The target is a CAP domain-containing protein.

Target sequence: MWSCKLEAAAESHSQDMAANDYFSHTGPNGAGIEQRVDNQDYVWQAVGENIAAGHTSVSAMVGGWLESPGHCRHIMNDTFTEMGMAKAEDSESRYSTYWTQTLGNPR

Starting nanobody, numbered sequentially along the chain: QVQLQESGGGLVQAGGSLRLSCAASGRTDSIRTMGWFRQAPGKEREFVAAILLSDGRTYDADSVKGRFAISRDNAKNTVYLQMNSLKPEDTAVYYCAASELFLRTGRESFFDYWGQGTQVTVSS

A model of the two together, with the target as the first chain:
């Protein structure tokens, strides 16, 4: 199921990665997914995150995640019942496109 | 790929204290949550406490609230369970557990890695 709150957390992270030209689950201030979803008032039991950069289509991005054991585990994990996803673009950044998928099991 | 080793168990009188340790080794960079479960003879394994390694937030079972405290030392890849005001009903094998997920729940099935357990015995 799609969650607007998880989408907003994903958008915030993708935009931050693009604007500050980094590629990591952890932002420059040390903030992670748990803070990003809390900032959206998402009440959760479990959360997880996948990120990708440089892809121009959703199918290419998902294909890359499915071939990575850690990313595939998040996608195939029955624990998560909700998700959101967002892309950000910045032509001045190293990878140009940044994608975040935020997965959740609400409380 | 992740090994968990508990230590610190033993025999203690009611009202006493113990501190359990759990050291993680192997591919620990993917671990997000660590915690403790316990299993008394003839009972189901139950959640005790967990901690998010990123920011140190904790989540405790009601049965141990105010008596047990979980903490972490990320430099040593180790979590601790400080157990105070111990009661005979706290007698159990205590298991360290870890997950690659950020968790605020005691659901056993969400934890991927488990230690072999350490015995805690509280005498009356």
């Amino acid at each position: 199921m799609w969650s607007c709150k998880l989408e907003a957390a994903a958008e915030s992270h993708s935009q931050d990665m693009a604007a500050n030209d980094y590629f990591s689950h952890t932002g420059p201030n040390g903030a992670g997914i748990e803070q990003r979803v809390d900032n959206q008032d998402y009440v959760w039991q479990a959360v997880g995150e996948n990120i990708a950069a440089g892809h121009t289509s959703v199918s290419a991005m998902v294909g890359g995640w499915l071939e990575s054991p850690g990313h595939c585990r998040h996608i195939m994990n029955d624990t998560f019942t909700e998700m959101g996803m967002a892309k950000a673009e910045d032509s001045e950044s190293r990878y140009s496109t940044y994608w975040t998928q935020t997965l959740g099991n609400p409380r | 790929q992740v090994q968990l080793q508990e230590s610190g168990g033993g025999l203690v009188q009611a009202g006493g204290s113990l501190r359990l340790s759990c050291a993680a080794s192997g591919r620990t960079d993917s671990i997000r949550t660590m915690g403790w479960f316990r299993q008394a003879p003839g009972k189901e394994r139950e959640f005790v406490a967990a901690i998010l390694l990123s920011d140190g937030r904790t989540y405790d079972a009601d049965s141990v609230k105010g008596r047990f405290a979980i903490s972490r030392d990320n430099a040593k890849n180790t979590v601790y369970l400080q157990m105070n005001s111990l009661k005979p009903e706290d007698t159990a094998v205590y298991y360290c557990a870890a997950s690659e997920l950020f968790l605020r729940t005691g659901r056993e099935s969400f934890f991927d890695y488990w230690g072999q357990g350490t015995q805690v015995t509280v005498s009356s």

All structures and effects described here are computed rather than measured, resting on how a prediction of each complex rates its interface.

The first mutant, D55I+F102L, leaves predicted affinity about the same and is not kept. In the binder's CDR2, I55 packs against target E34 in place of an unfavorable like charge, but binder R57 loses its salt bridge to target D38. In CDR3, L102 reproduces the phenylalanine's packing on target I33, E34, W44 and V47 and its backbone hydrogen bond to V47, while binder L101 gains contact with target H74. Gains and losses may cancel.

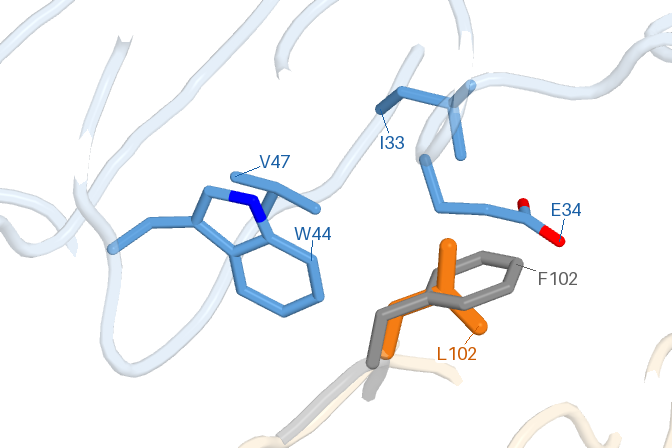
F102L beside target I33, E34, W44 and V47, with the old side chain gray, the new one orange and target residues blue. Here and below, any dashes link polar atoms that lie close in one sampled model; a bond that most other predictions lack is treated as absent in the text.

With L103F+Y113R, both in CDR3, predicted affinity falls sharply. Binder L103 rested on A46 in a target strand, while Y113 made no consistent contact. The mutant cannot be placed reliably, so crowding by the phenylalanine and disturbance of the loop by the arginine are both only possibilities.

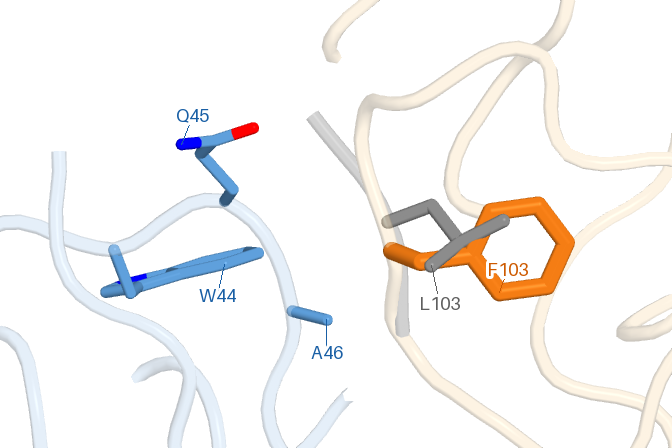
L103F near target W44, Q45 and A46.

Predicted affinity falls for R57K+L103P, and the binding geometry becomes uncertain. Lysine keeps the charge that paired with target D38 but has less reach. Proline constrains the binder's backbone over target A46, between two residues that hydrogen-bond to that strand. Either could be responsible.

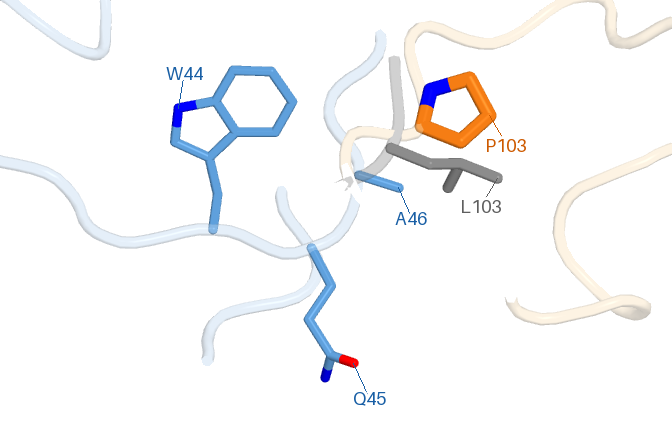
L103P near target W44, Q45 and A46.

L101I+T105G makes little difference to predicted affinity, and the starting nanobody remains the working design. Binder I101 touches both H74 and F80 of the target, where leucine reached only F80. Glycine gives up the hydrogen bond and packing of T105 on target Q45, although binder F110 now contacts that residue. One substitution may offset the other.

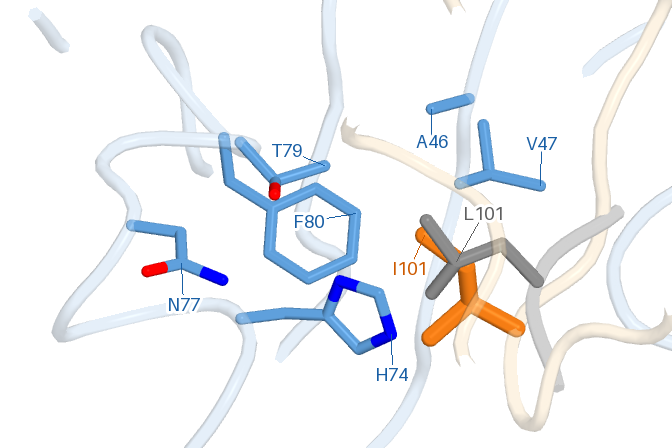
L101I among target A46, V47, H74, N77, T79 and F80.

For L101Q+F110Q, predicted affinity falls. Binder L101 and F110 lay against the neighboring target residues F80 and T79, and no dependable complex emerges with glutamines in their place. Polar amides probably cover this patch less well than hydrophobic groups, though the two substitutions cannot be separated.

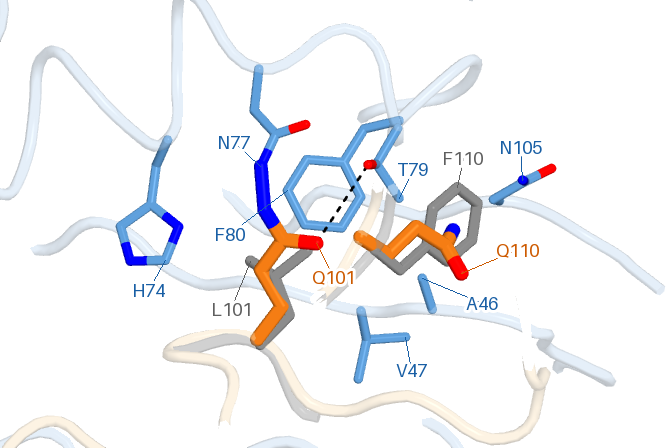
L101Q and F110Q with target A46, V47, H74, N77, T79, F80 and N105.

T105Q alone lowers predicted affinity. The binder's threonine both packed on target Q45 and hydrogen-bonded to it. The new arrangement is unresolved, but a long, flexible glutamine plausibly fits this close contact less well, even though it too can form hydrogen bonds.

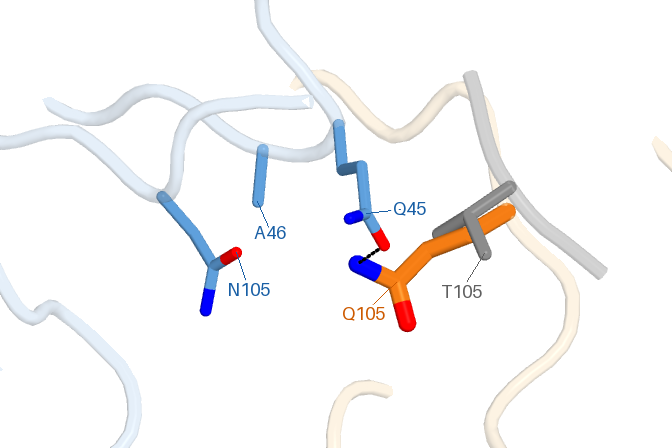
T105Q near target Q45, A46 and N105.

When L101I is made by itself, predicted affinity rises, and this mutant becomes the working design. Isoleucine again adds target H74 to the F80 contact. Further along CDR3, the backbone of S109 hydrogen-bonds to target R73, and D112 both packs on and hydrogen-bonds to target H74. Moving the side chain's branch nearer the backbone seems to settle the loop against this helix. The result also suggests that T105G canceled a benefit earlier.

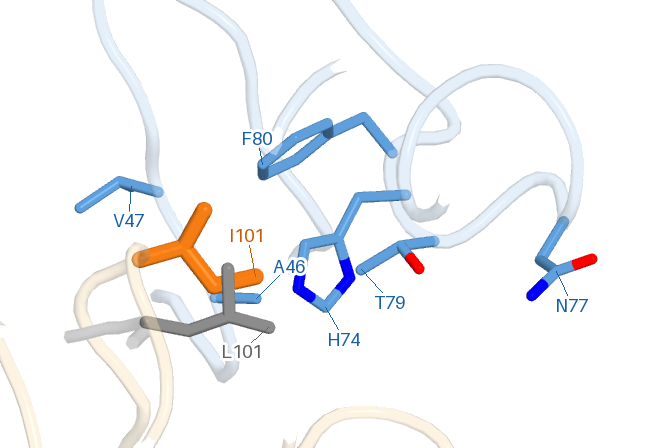
L101I with target A46, V47, H74, N77, T79 and F80.

S54N+R104T raises predicted affinity and is carried forward. In the working design, binder R104 formed a salt bridge with target D38 but lay near the like charge of target R107. Threonine trades both, along with packing on Q45, for additional hydrogen bonds to target R107 and the backbone of W44. It keeps the W44 packing and the backbone pairing with Q45.

In CDR2, N54 retains serine's hydrogen bond to target E34 and adds one to the backbone of target G30, while N54, D55 and R57 all gain packing on E34. Either substitution, or both, could supply the improvement.

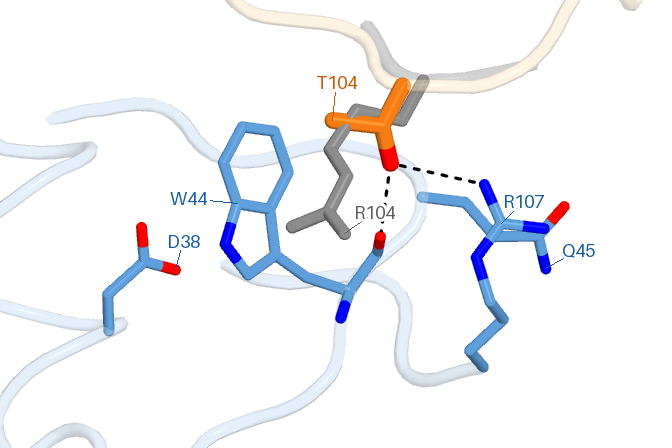
R104T with target D38, W44, Q45 and R107.

A steep fall in predicted affinity follows I101F+F110Y, which yields no trustworthy model of the complex. Binder I101 sat against target H74 and F80, and F110 against A46 and T79. Both substitutions add bulk, which these neighboring sites may lack room for.

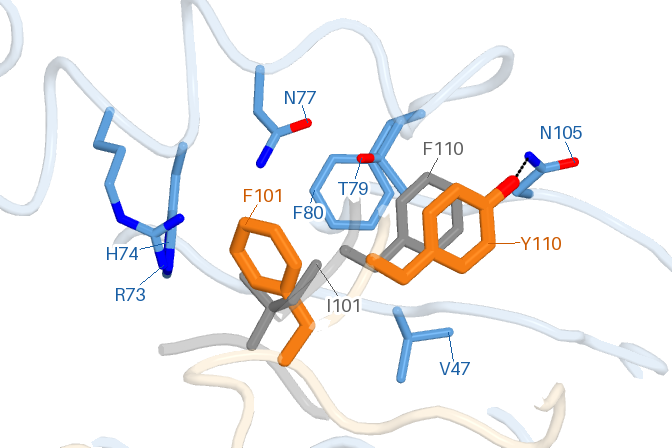
I101F and F110Y with target V47, R73, H74, N77, T79, F80 and N105.

R57K, now on its own, makes predicted affinity fall sharply and leaves the binder's placement in doubt. The arginine packed on target E34 and paired with D38. Positive charge alone appears insufficient, perhaps because lysine lacks the broad, flat guanidinium group. The salt bridge may not be the whole explanation, since the first mutant lost it at no net cost.

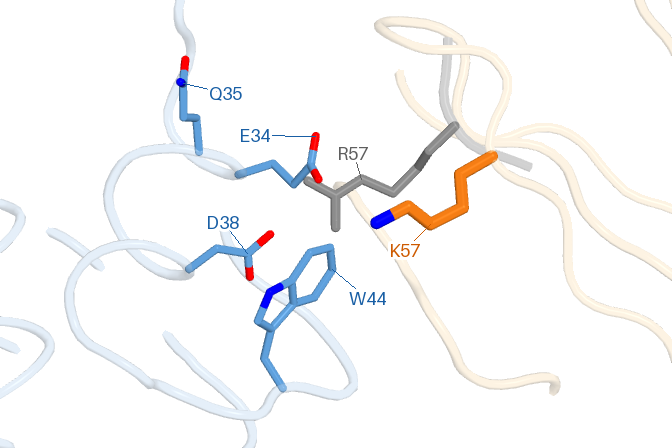
R57K near target E34, Q35, D38 and W44.

With T105D+R107Y in the binder's CDR3, predicted affinity again falls a long way. T105 packed on target Q45, which the binder's R107 only grazed. The mutant has no well-defined position on the target, so the contacts cannot show whether the new acid or the exchange of arginine for a ring is at fault.

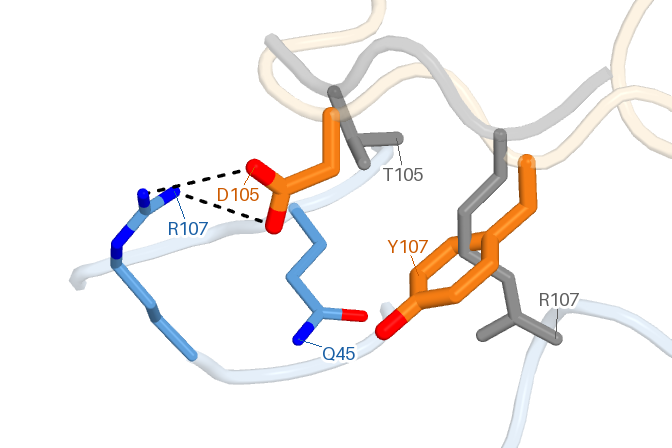
T105D and R107Y near target Q45 and R107.

R57S+T104I also brings a large fall in predicted affinity, with no credible bound arrangement. Serine is too short to replace arginine at target D38. Isoleucine keeps threonine's branching but lacks the hydroxyl available for hydrogen bonding near target W44 and R107. Since a milder substitution at binder position 57 was already costly, the share due to T104I is unknown.

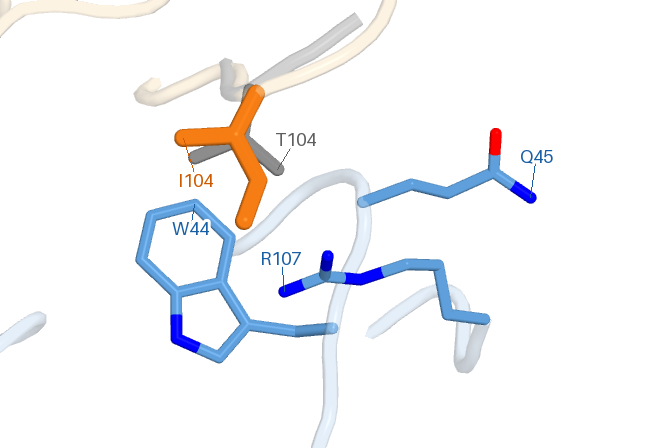
T104I near target W44, Q45 and R107.

Predicted affinity rises with N54G+F102Y, giving a new working design. The contacts do not explain why. Binder Y102 touches the same target residues as phenylalanine, G54 gives up the hydrogen bonds to target G30 and E34, and binder R57 no longer packs on E34. Those contacts were evidently dispensable in this combination.

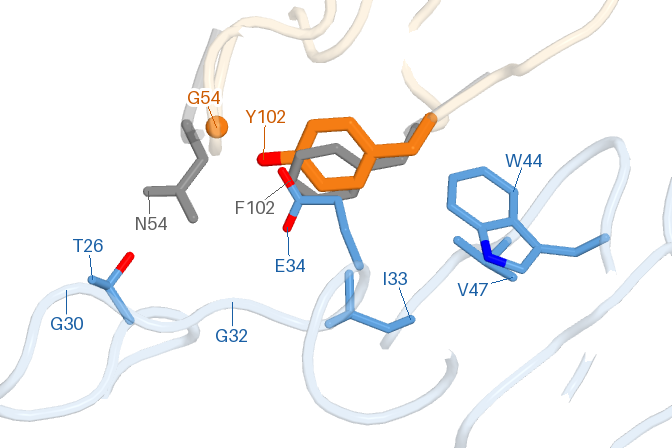
F102Y and N54G with target T26, G30, G32, I33, E34, W44 and V47.

E100V+Y102Q produces a further rise in predicted affinity and is adopted. Binder E100 formed a salt bridge with target R73, whereas valine packs on G70 and H71 of the same helix, and the backbones of binder S109 and F111 now hydrogen-bond to R73. Q102 stops packing on target V47 but keeps the backbone bond to it and the contacts with I33, E34 and W44. In CDR2, L52 gains packing on E34 as D55 loses a backbone bond to it. The new fit along the helix may outweigh the lost ion pair, but neither substitution is isolated.

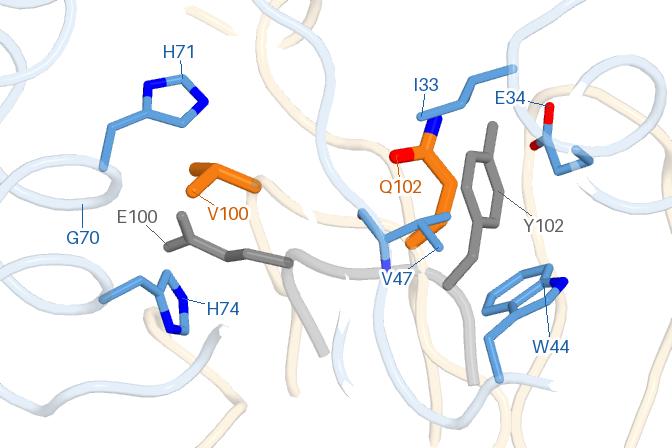
Y102Q and E100V with target I33, E34, W44, V47, G70, H71 and H74.

V100G causes predicted affinity to fall. Glycine loses the packing on target G70 and H71 and only brushes H74. Binder I101 exchanges its contact with target H74 for one with T79, and S109 and F111 lose their bonds to target R73. The valine thus appears to hold the surrounding loop in position as well as making contacts of its own.

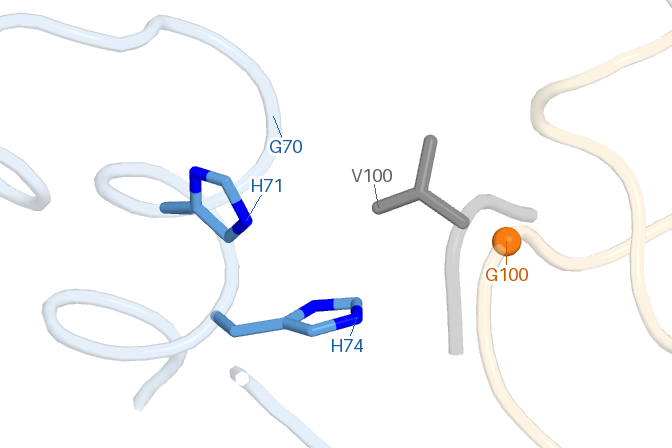
V100G beside target G70, H71 and H74.

For I101L+T104P, predicted affinity falls steeply and the complex cannot be modeled with confidence. Leucine reverses the favorable substitution against target H74 and F80. Proline removes both the hydroxyl and the backbone NH from a binder residue that paired with target Q45 and bonded to W44 and R107. Both probably contribute.

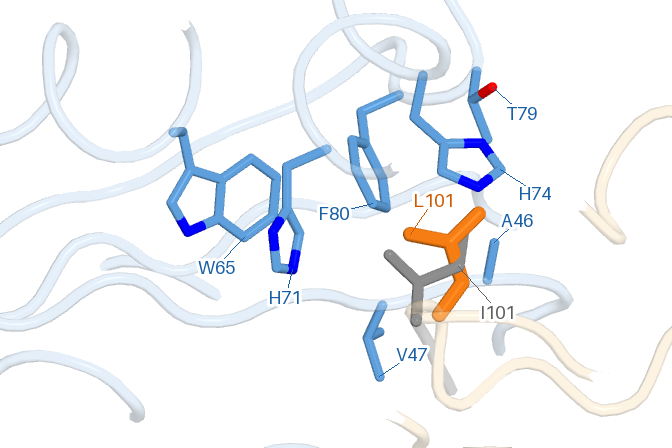
I101L, laid onto the working design's pose, with target A46, V47, W65, H71, H74, T79 and F80.

The best design overall carries S54G+E100V+L101I+F102Q+R104T. Its interface is confidently modeled, and its predicted affinity is far above that of the starting nanobody.

Final sequence: QVQLQESGGGLVQAGGSLRLSCAASGRTDSIRTMGWFRQAPGKEREFVAAILLGDGRTYDADSVKGRFAISRDNAKNTVYLQMNSLKPEDTAVYYCAASVIQLTTGRESFFDYWGQGTQVTVSS

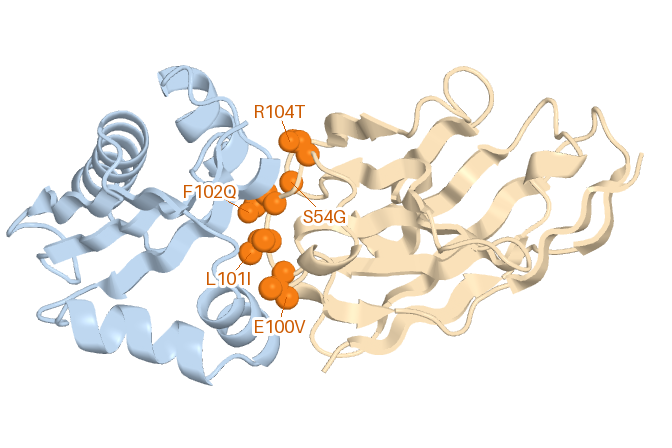
The final complex, with the target pale blue, the binder pale orange and side chains that differ from the start as orange spheres.

The predictions favor a binder whose CDR3 pairs backbone to backbone with the target strand at Q45 and V47, through binder positions 104 and 102. Position 102 is tolerant, covering target I33, E34 and W44 with an aromatic ring, leucine or glutamine. At 104, threonine offers a short, neutral hydrogen-bonding group near target W44 and R107. Against target G70, H71, H74 and F80, the preference is for compact, branched hydrophobic side chains, valine at 100 and isoleucine at 101, supported by bonds from binder S109, F111 and D112 to target R73 and H74. Binder L103 on target A46, T105 on Q45 and F110 on A46 and T79 are best retained, as is arginine at 57 opposite target D38.

Single substitutions argue against lysine at binder position 57, glycine at 100 and glutamine at 105. Proline at 103 or 104, and bulkier or more polar residues at 101 and 110, are also disfavored by the predictions, though that evidence comes only from paired substitutions.